Researcher: The target is an HPr family phosphocarrier protein from Alphaproteobacteria.

Target sequence: MSDTGEPIHSNDNEAHHLTLTLVNRRGLHARAAARFVRELEFFRADVAVSRDGQTVDGRSIMGLLMLGVPCGQTISLTVTGPEAAAAAAALTALVNDGFGERD

Starting minibinder: EPTIYDAIVRELRMLLGKGRDPKAVLAFVDAVIPRFLKDDTPEEREEGKDRMRKMRERAVELVEAAAQ

The predicted pose of the binder on its target:
Amino acid sequence: MSDTGEPIHSNDNEAHHLTLTLVNRRGLHARAAARFVRELEFFRADVAVSRDGQTVDGRSIMGLLMLGVPCGQTISLTVTGPEAAAAAAALTALVNDGFGERD
Amino acid sequence: EPTIYDAIVRELRMLLGKGRDPKAVLAFVDAVIPRFLKDDTPEEREEGKDRMRKMRERAVELVEAAAQ
């Protein structure tokens, strides 16, 4: 029951838009892309990843590799689905942790 | 490694299942392969060459199976 005075636009169907910066030395390389795809597998959510007008499916390891995003550059994410908020938080944490890489 | 390989094989099966032209799928694999090598150290690059050869062989097998 969400009819009782809650903000109209704060439900689970809302798209989550993020801009994240790559902080690991190698950026969005093969292992990072694989980690990104695996993290998304935990959630009922879809992610579109964009850079410089190119958009790829966040579940596509080959698509992520073709973006070729280096350290210090940004990506834009659009996260949708029943668990979009949780997926967005998890992906933010993963990227900000540099995919666990300590170069 | 098995994780990266499995993810790529899964994506190839999906693209071919959607009716993508097998030649275009193989060309996409060929475009992706150098991205694996560019970000490697010299030591990783030598091991990477063997993995990329096996990856391409698998892609050819999948393309041939789809063309049956």

Modeller: All structures and binding effects here are computed predictions, not experimental measurements.

Researcher: The first step makes two mutations in the binder, Leu12Met in helix 1 and Arg35Val in helix 2. What happens?

Modeller: The pair is predicted to weaken binding, so the starting design remains the reference, our running best. There, Leu12 touches target Met62, while Arg35 rests against target Met66 and hydrogen-bonds to the backbone of Leu65 and Met66. Valine's side chain cannot form those bonds, but the variant has no reliable placement, and neither mutation is isolated.

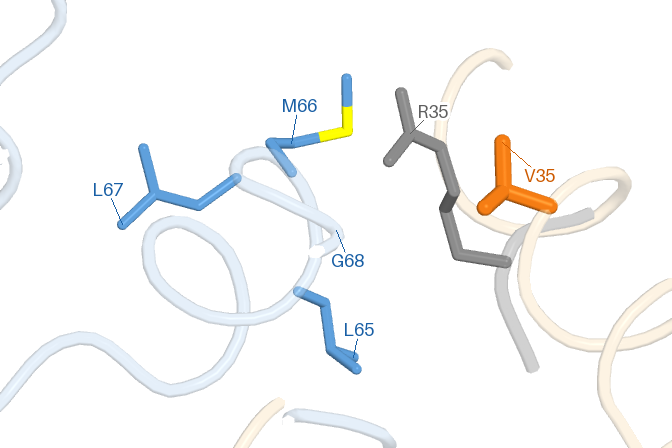
Arg35Val overlaid on the reference pose near target Leu65 and Met66, with the old side chain gray, the new one orange and target residues blue. These views use one predicted model apiece and draw its polar contacts as dashes; the text counts only contacts that most of the models share.

Researcher: What about Glu11Tyr, in helix 1?

Modeller: Predicted affinity falls. Glu11 nestles against target Ser60 and Met62, hydrogen-bonding to Ser60 and the backbone of Ile61 and Met62. A carboxylate suits the exposed backbone amides at the start of a helix, and tyrosine probably cannot imitate it, though the variant's pose is uncertain.

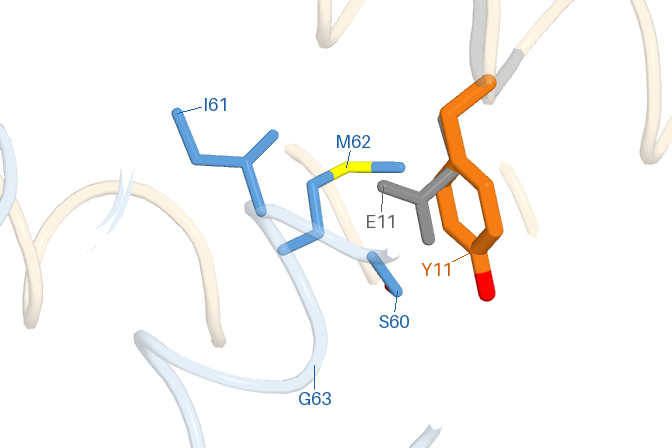
Glu11Tyr overlaid on the reference pose beside target Ser60, Ile61 and Met62.

Researcher: And Glu11Ile together with Thr41Gln?

Modeller: That ranks far lower, with no dependable bound structure. Thr41 lies in a loop without lasting target contact, so the likelier cause is isoleucine's inability to replace Glu11's hydrogen bonds, although this step cannot separate the two mutations.

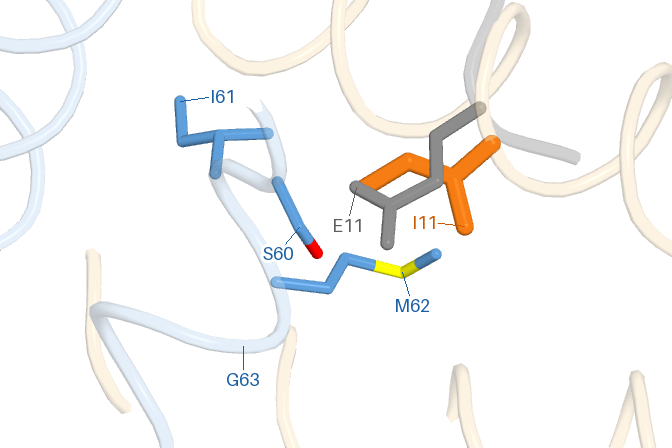
Glu11Ile overlaid on the reference pose beside target Ser60, Ile61 and Met62.

Researcher: How does Ala7Leu, in helix 1, fare?

Modeller: It is predicted to strengthen binding greatly and becomes the reference. Alanine reaches only target Ile61, whereas leucine also meets Ala34 and Val37, plausibly covering a hydrophobic patch that a methyl group leaves open. Binder Glu1 also gains a salt bridge to target Arg38, and binder Pro2 a backbone hydrogen bond to it.

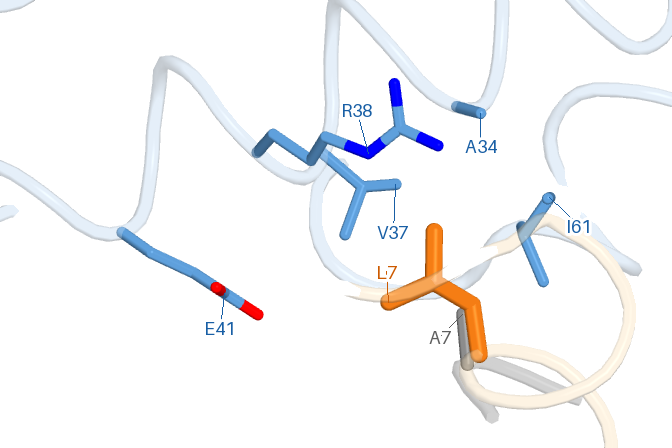
Ala7Leu among target Ala34, Val37 and Ile61.

Researcher: Next come Ile4Val in helix 1 and Phe36Ile in helix 2.

Modeller: Predicted affinity rises, and both carry forward. Position 4 keeps target Ala30 and Ile61 but leaves Arg31, while position 36 still touches target Ala30 and Leu65. Binder Glu44 loses its salt bridge to target Arg26. Smaller hydrophobic side chains may fit more comfortably, but the contacts neither explain the gain nor assign it to one mutation.

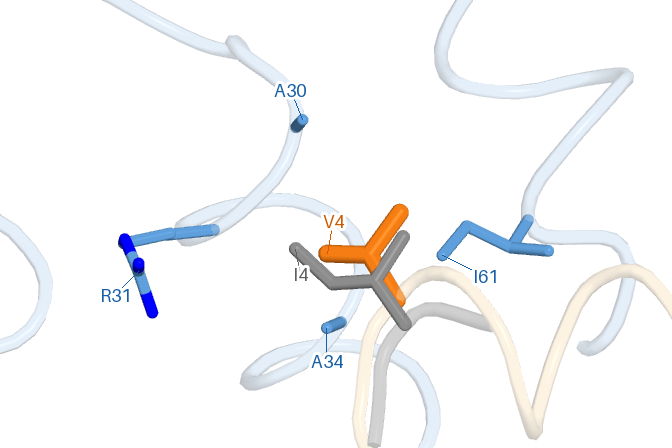
Ile4Val with target Ala30, Arg31, Ala34 and Ile61.

Researcher: What does Glu11Phe do on this background?

Modeller: It is predicted to impair binding severely, and the binder cannot be placed with confidence. Phenylalanine offers no polar group to target Ser60 or the neighbouring backbone. Together with the tyrosine and isoleucine variants, this suggests that bulk cannot substitute for glutamate's hydrogen bonds.

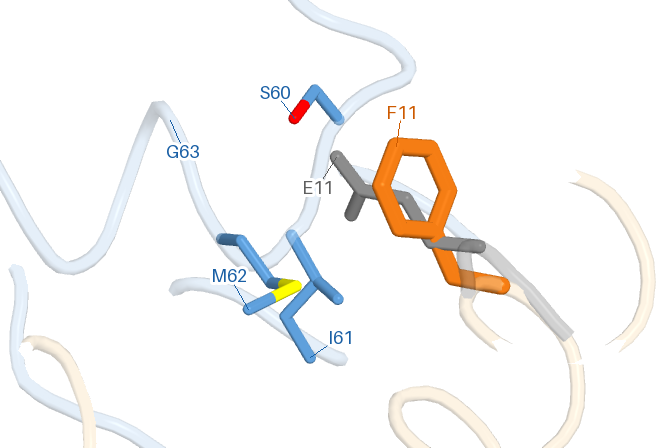
Glu11Phe beside target Ser60, Ile61 and Met62.

Researcher: And Glu1Ser, in the N-terminal loop?

Modeller: It is predicted to be harmless, with no gain, so the reference stays. Glutamate lies against target Arg38 and forms a salt bridge with it, while serine only grazes it. An ion pair at a flexible chain end may contribute little.

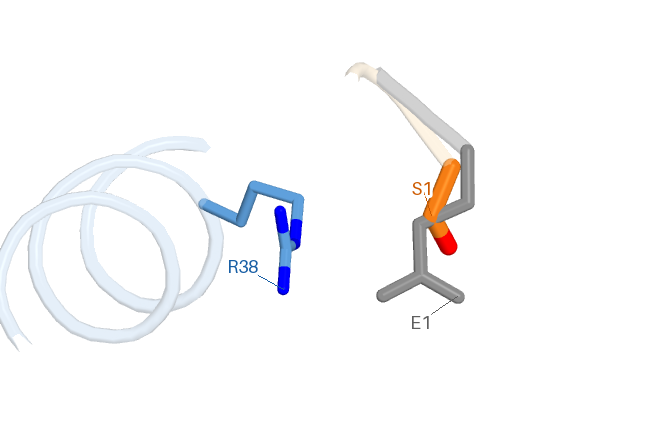
Glu1Ser beside target Arg38.

Researcher: What follows from Val4Asn?

Modeller: The variant ranks lower. Valine contacts target Ala30 and Ile61, but asparagine retains only Ala30, and binder Glu1 no longer lies against target Arg38. A polar amide is probably a poor match for this nonpolar spot.

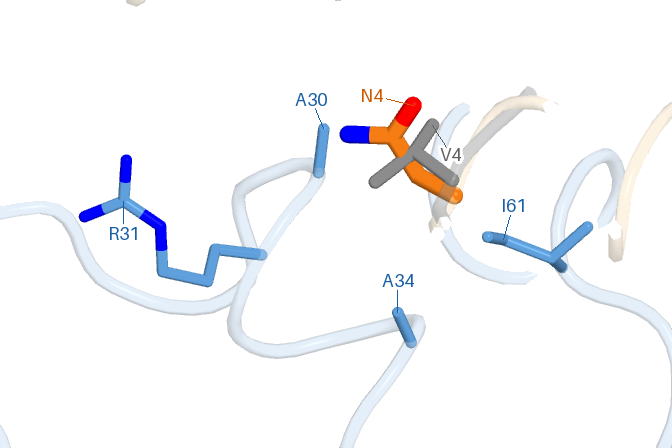
Val4Asn with target Ala30, Arg31, Ala34 and Ile61.

Researcher: How about Ile36Met?

Modeller: Predicted affinity is about unchanged, and isoleucine stays. Methionine keeps target Leu65 but gives up Ala30, while binder Glu44 regains its bridge to target Arg26. These changes may offset each other, or the position may simply accept several hydrophobic shapes.

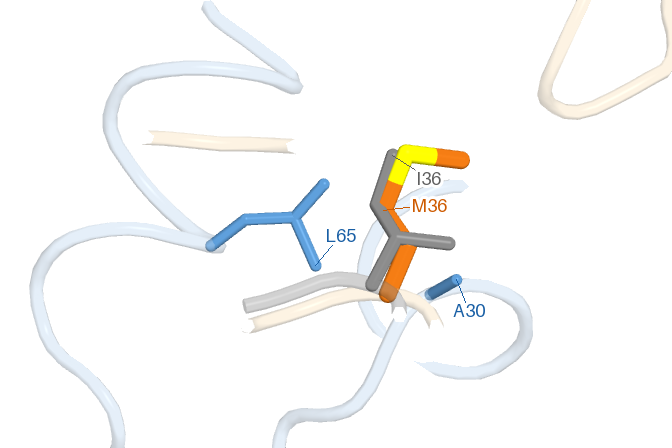
Ile36Met near target Ala30 and Leu65.

Researcher: And Phe28Leu, in helix 2?

Modeller: It ranks level with the reference and is not kept. The ring spans target Met62 and Met66, whereas leucine reaches only Met62. Other binder residues also cover Met66, which may make that contact dispensable.

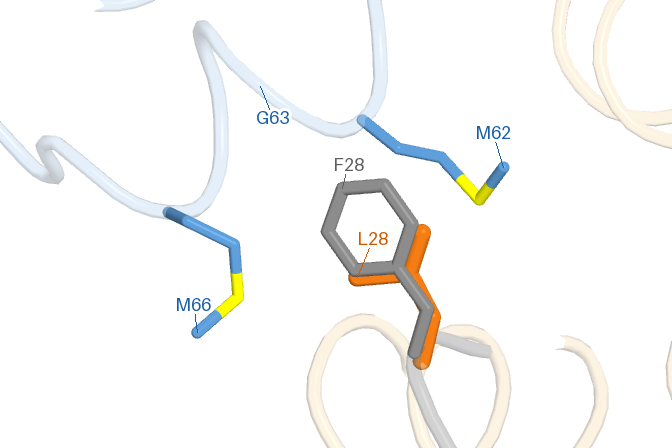
Phe28Leu near target Met62, Gly63 and Met66.

Researcher: What does Asp39Leu do, further along that helix?

Modeller: It is predicted to be harmful. Aspartate brushes target Arg26, while leucine settles against target His29, and binder Glu44 pairs with Arg26. Those added contacts do not explain the decline, though removing a negative charge near an arginine might.

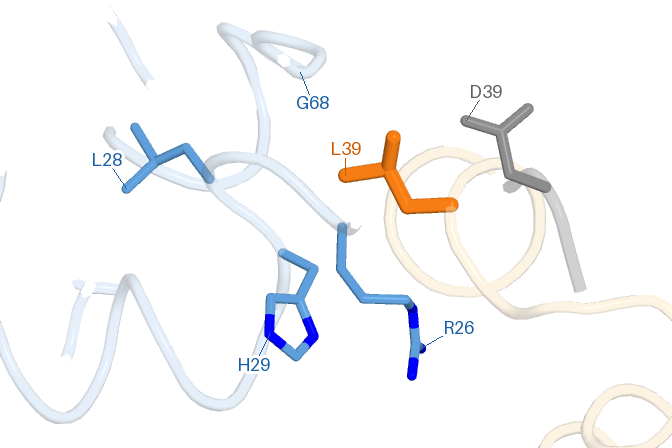
Asp39Leu near target Arg26 and His29, with the old binder overlaid on the new pose.

Researcher: Back in the N-terminal loop, what about Pro2Trp?

Modeller: The predicted effect is neutral, so proline stays. Proline's nonpolar contact with target Arg38 disappears, but the hydrogen bond to it survives. That bond uses the binder's backbone, which may be why such a different side chain is tolerated.

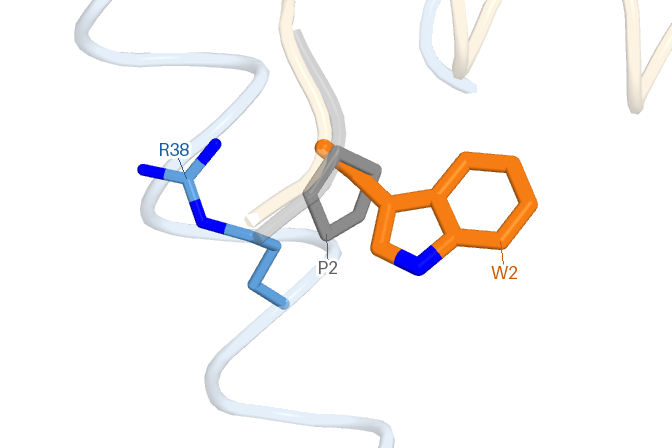
Pro2Trp beside target Arg38.

Researcher: And Glu1Trp combined with Val32Leu in helix 2?

Modeller: Predicted affinity falls sharply. Binder positions 1 and 2 both let go of target Arg38. Val32 touches target Met62, Leu65 and Met66, but leucine misses Leu65. Binder Val4 also shifts from target Ile61 to Arg31, and binder Leu7 picks up target Arg38. Since serine is tolerated at position 1, the lost salt bridge seems insufficient as a cause. Either larger side chain could be unseating the binder.

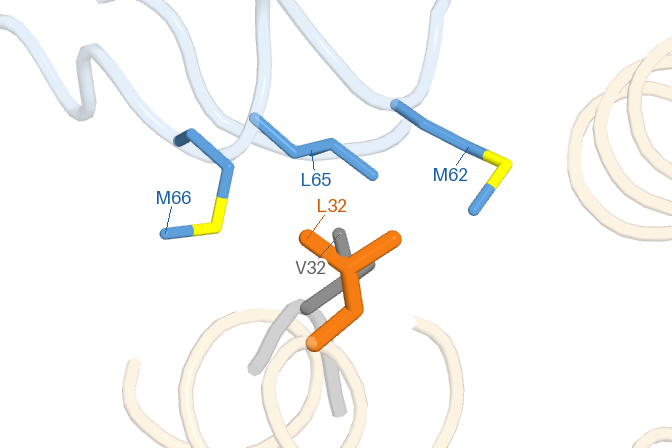
Val32Leu among target Met62, Leu65 and Met66.

Researcher: What happens with Ala31Met, in helix 2?

Modeller: It ranks about the same, leaving the reference in place. Both side chains touch target Met66, so the extra length finds no new partner. Binder Glu44 bridges to target Arg26 again, without evident benefit.

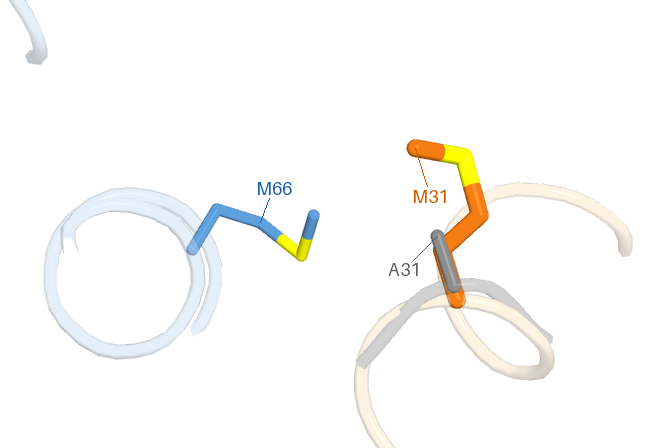
Ala31Met beside target Met66.

Researcher: And Asp40Gln, in the loop after helix 2?

Modeller: It is predicted to improve binding and becomes the reference. Aspartate has no persistent target contact, and glutamine only skims target Arg26. Elsewhere, binder Glu44 bridges to Arg26, binder Glu11 rests against target Ile61, and target Met62 trades binder Leu12 for Val29. The benefit may be indirect, and the bridge alone does not explain it, since it also appears in variants that rank no higher.

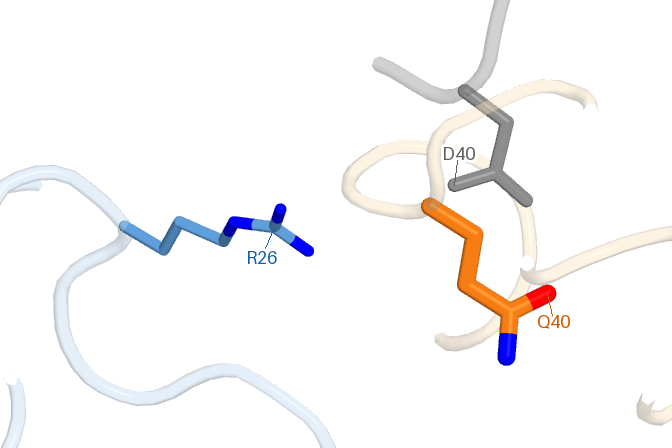
Asp40Gln beside target Arg26.

Researcher: What does Glu44Ala, in helix 3, do?

Modeller: It is predicted to weaken binding. Glu44 now forms salt bridges with target Arg26 and Arg31, and alanine reaches neither. The recent contact changes at binder Glu11, Leu12 and Val29 also reverse. An acidic side chain seems to help hold this part of the binder against the arginines.

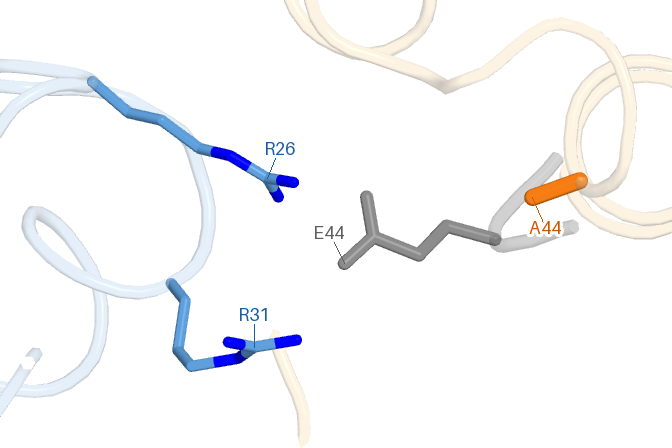
Glu44Ala with target Arg26 and Arg31.

Researcher: How about Arg10Met, in helix 1?

Modeller: Predicted affinity holds steady, and the mutation is not carried forward. Arginine's salt bridge to target Glu41 vanishes, methionine finds no stable partner, and binder Ile36 slips off target Ala30. That bridge appears expendable, perhaps because water competes well for both charges.

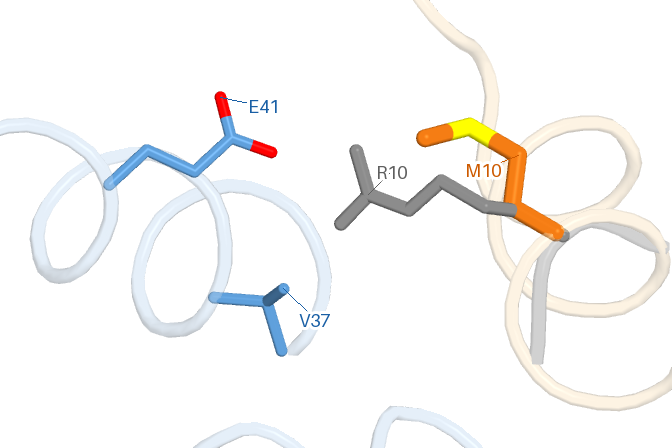
Arg10Met near target Val37 and Glu41.

Researcher: And Val4Leu with Arg35Val?

Modeller: The pair ranks lower. Leucine keeps target Ile61 but loses Ala30. Valine at 35 touches target Leu65 and Met66 but lacks arginine's hydrogen bond to the Met66 backbone, and binder Phe28, Val29 and Val32 lose contact with target Met66, Met62 and Leu65, respectively. Both steps containing Arg35Val rank lower, which hints that arginine matters, but neither isolates it.

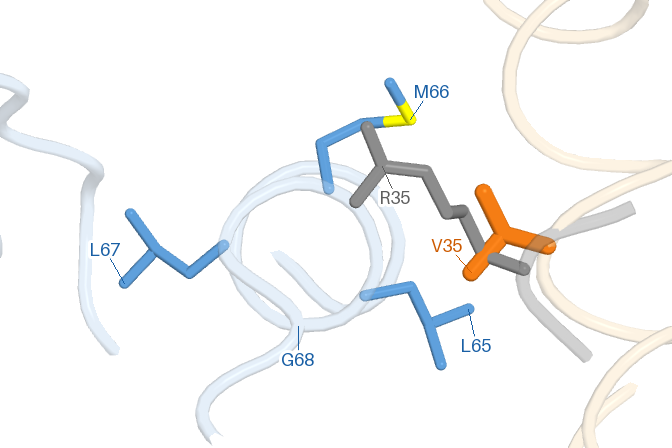
Arg35Val near target Leu65, Met66, Leu67 and Gly68.

Researcher: Which design is best overall?

Modeller: The one carrying Ile4Val, Ala7Leu, Phe36Ile and Asp40Gln. It ranks far higher than the start, and its interface is confidently predicted.

Its sequence: EPTVYDLIVRELRMLLGKGRDPKAVLAFVDAVIPRILKDQTPEEREEGKDRMRKMRERAVELVEAAAQ

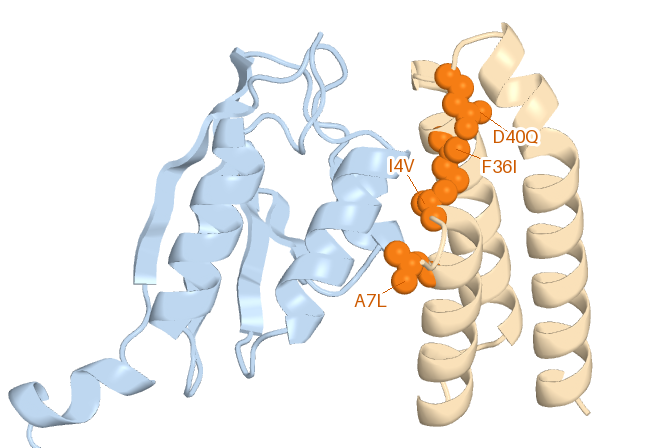
The whole final complex, with the target pale blue, the binder pale orange and side chains that differ from the start as orange spheres.

Researcher: So what does this target want from a binder?

Modeller: The predictions favor a polar anchor surrounded by well-fitted hydrophobic side chains. The anchor is binder Glu11, hydrogen-bonded to target Ser60 and the backbone of Ile61 and Met62. Binder Leu7, against target Ala34, Val37 and Ile61, brings the clearest single gain. Compact nonpolar residues at binder positions 4, 32 and 36 cover target Ala30, Ile61, Met62, Leu65 and Met66.

Around that core, the predictions favor binder Asp39, Gln40 and Glu44 near target Arg26, with Glu44 also reaching target Arg31, and probably binder Arg35 for its bond to the target backbone. Binder positions 1, 2, 10, 28 and 31 each tolerate the replacement tried alone, and 36 accepts methionine. The predictions argue against aromatic or aliphatic residues at 11, asparagine at 4, and nonpolar replacements for the acids at 39 and 44, as well as enlarging positions 1 and 32 together.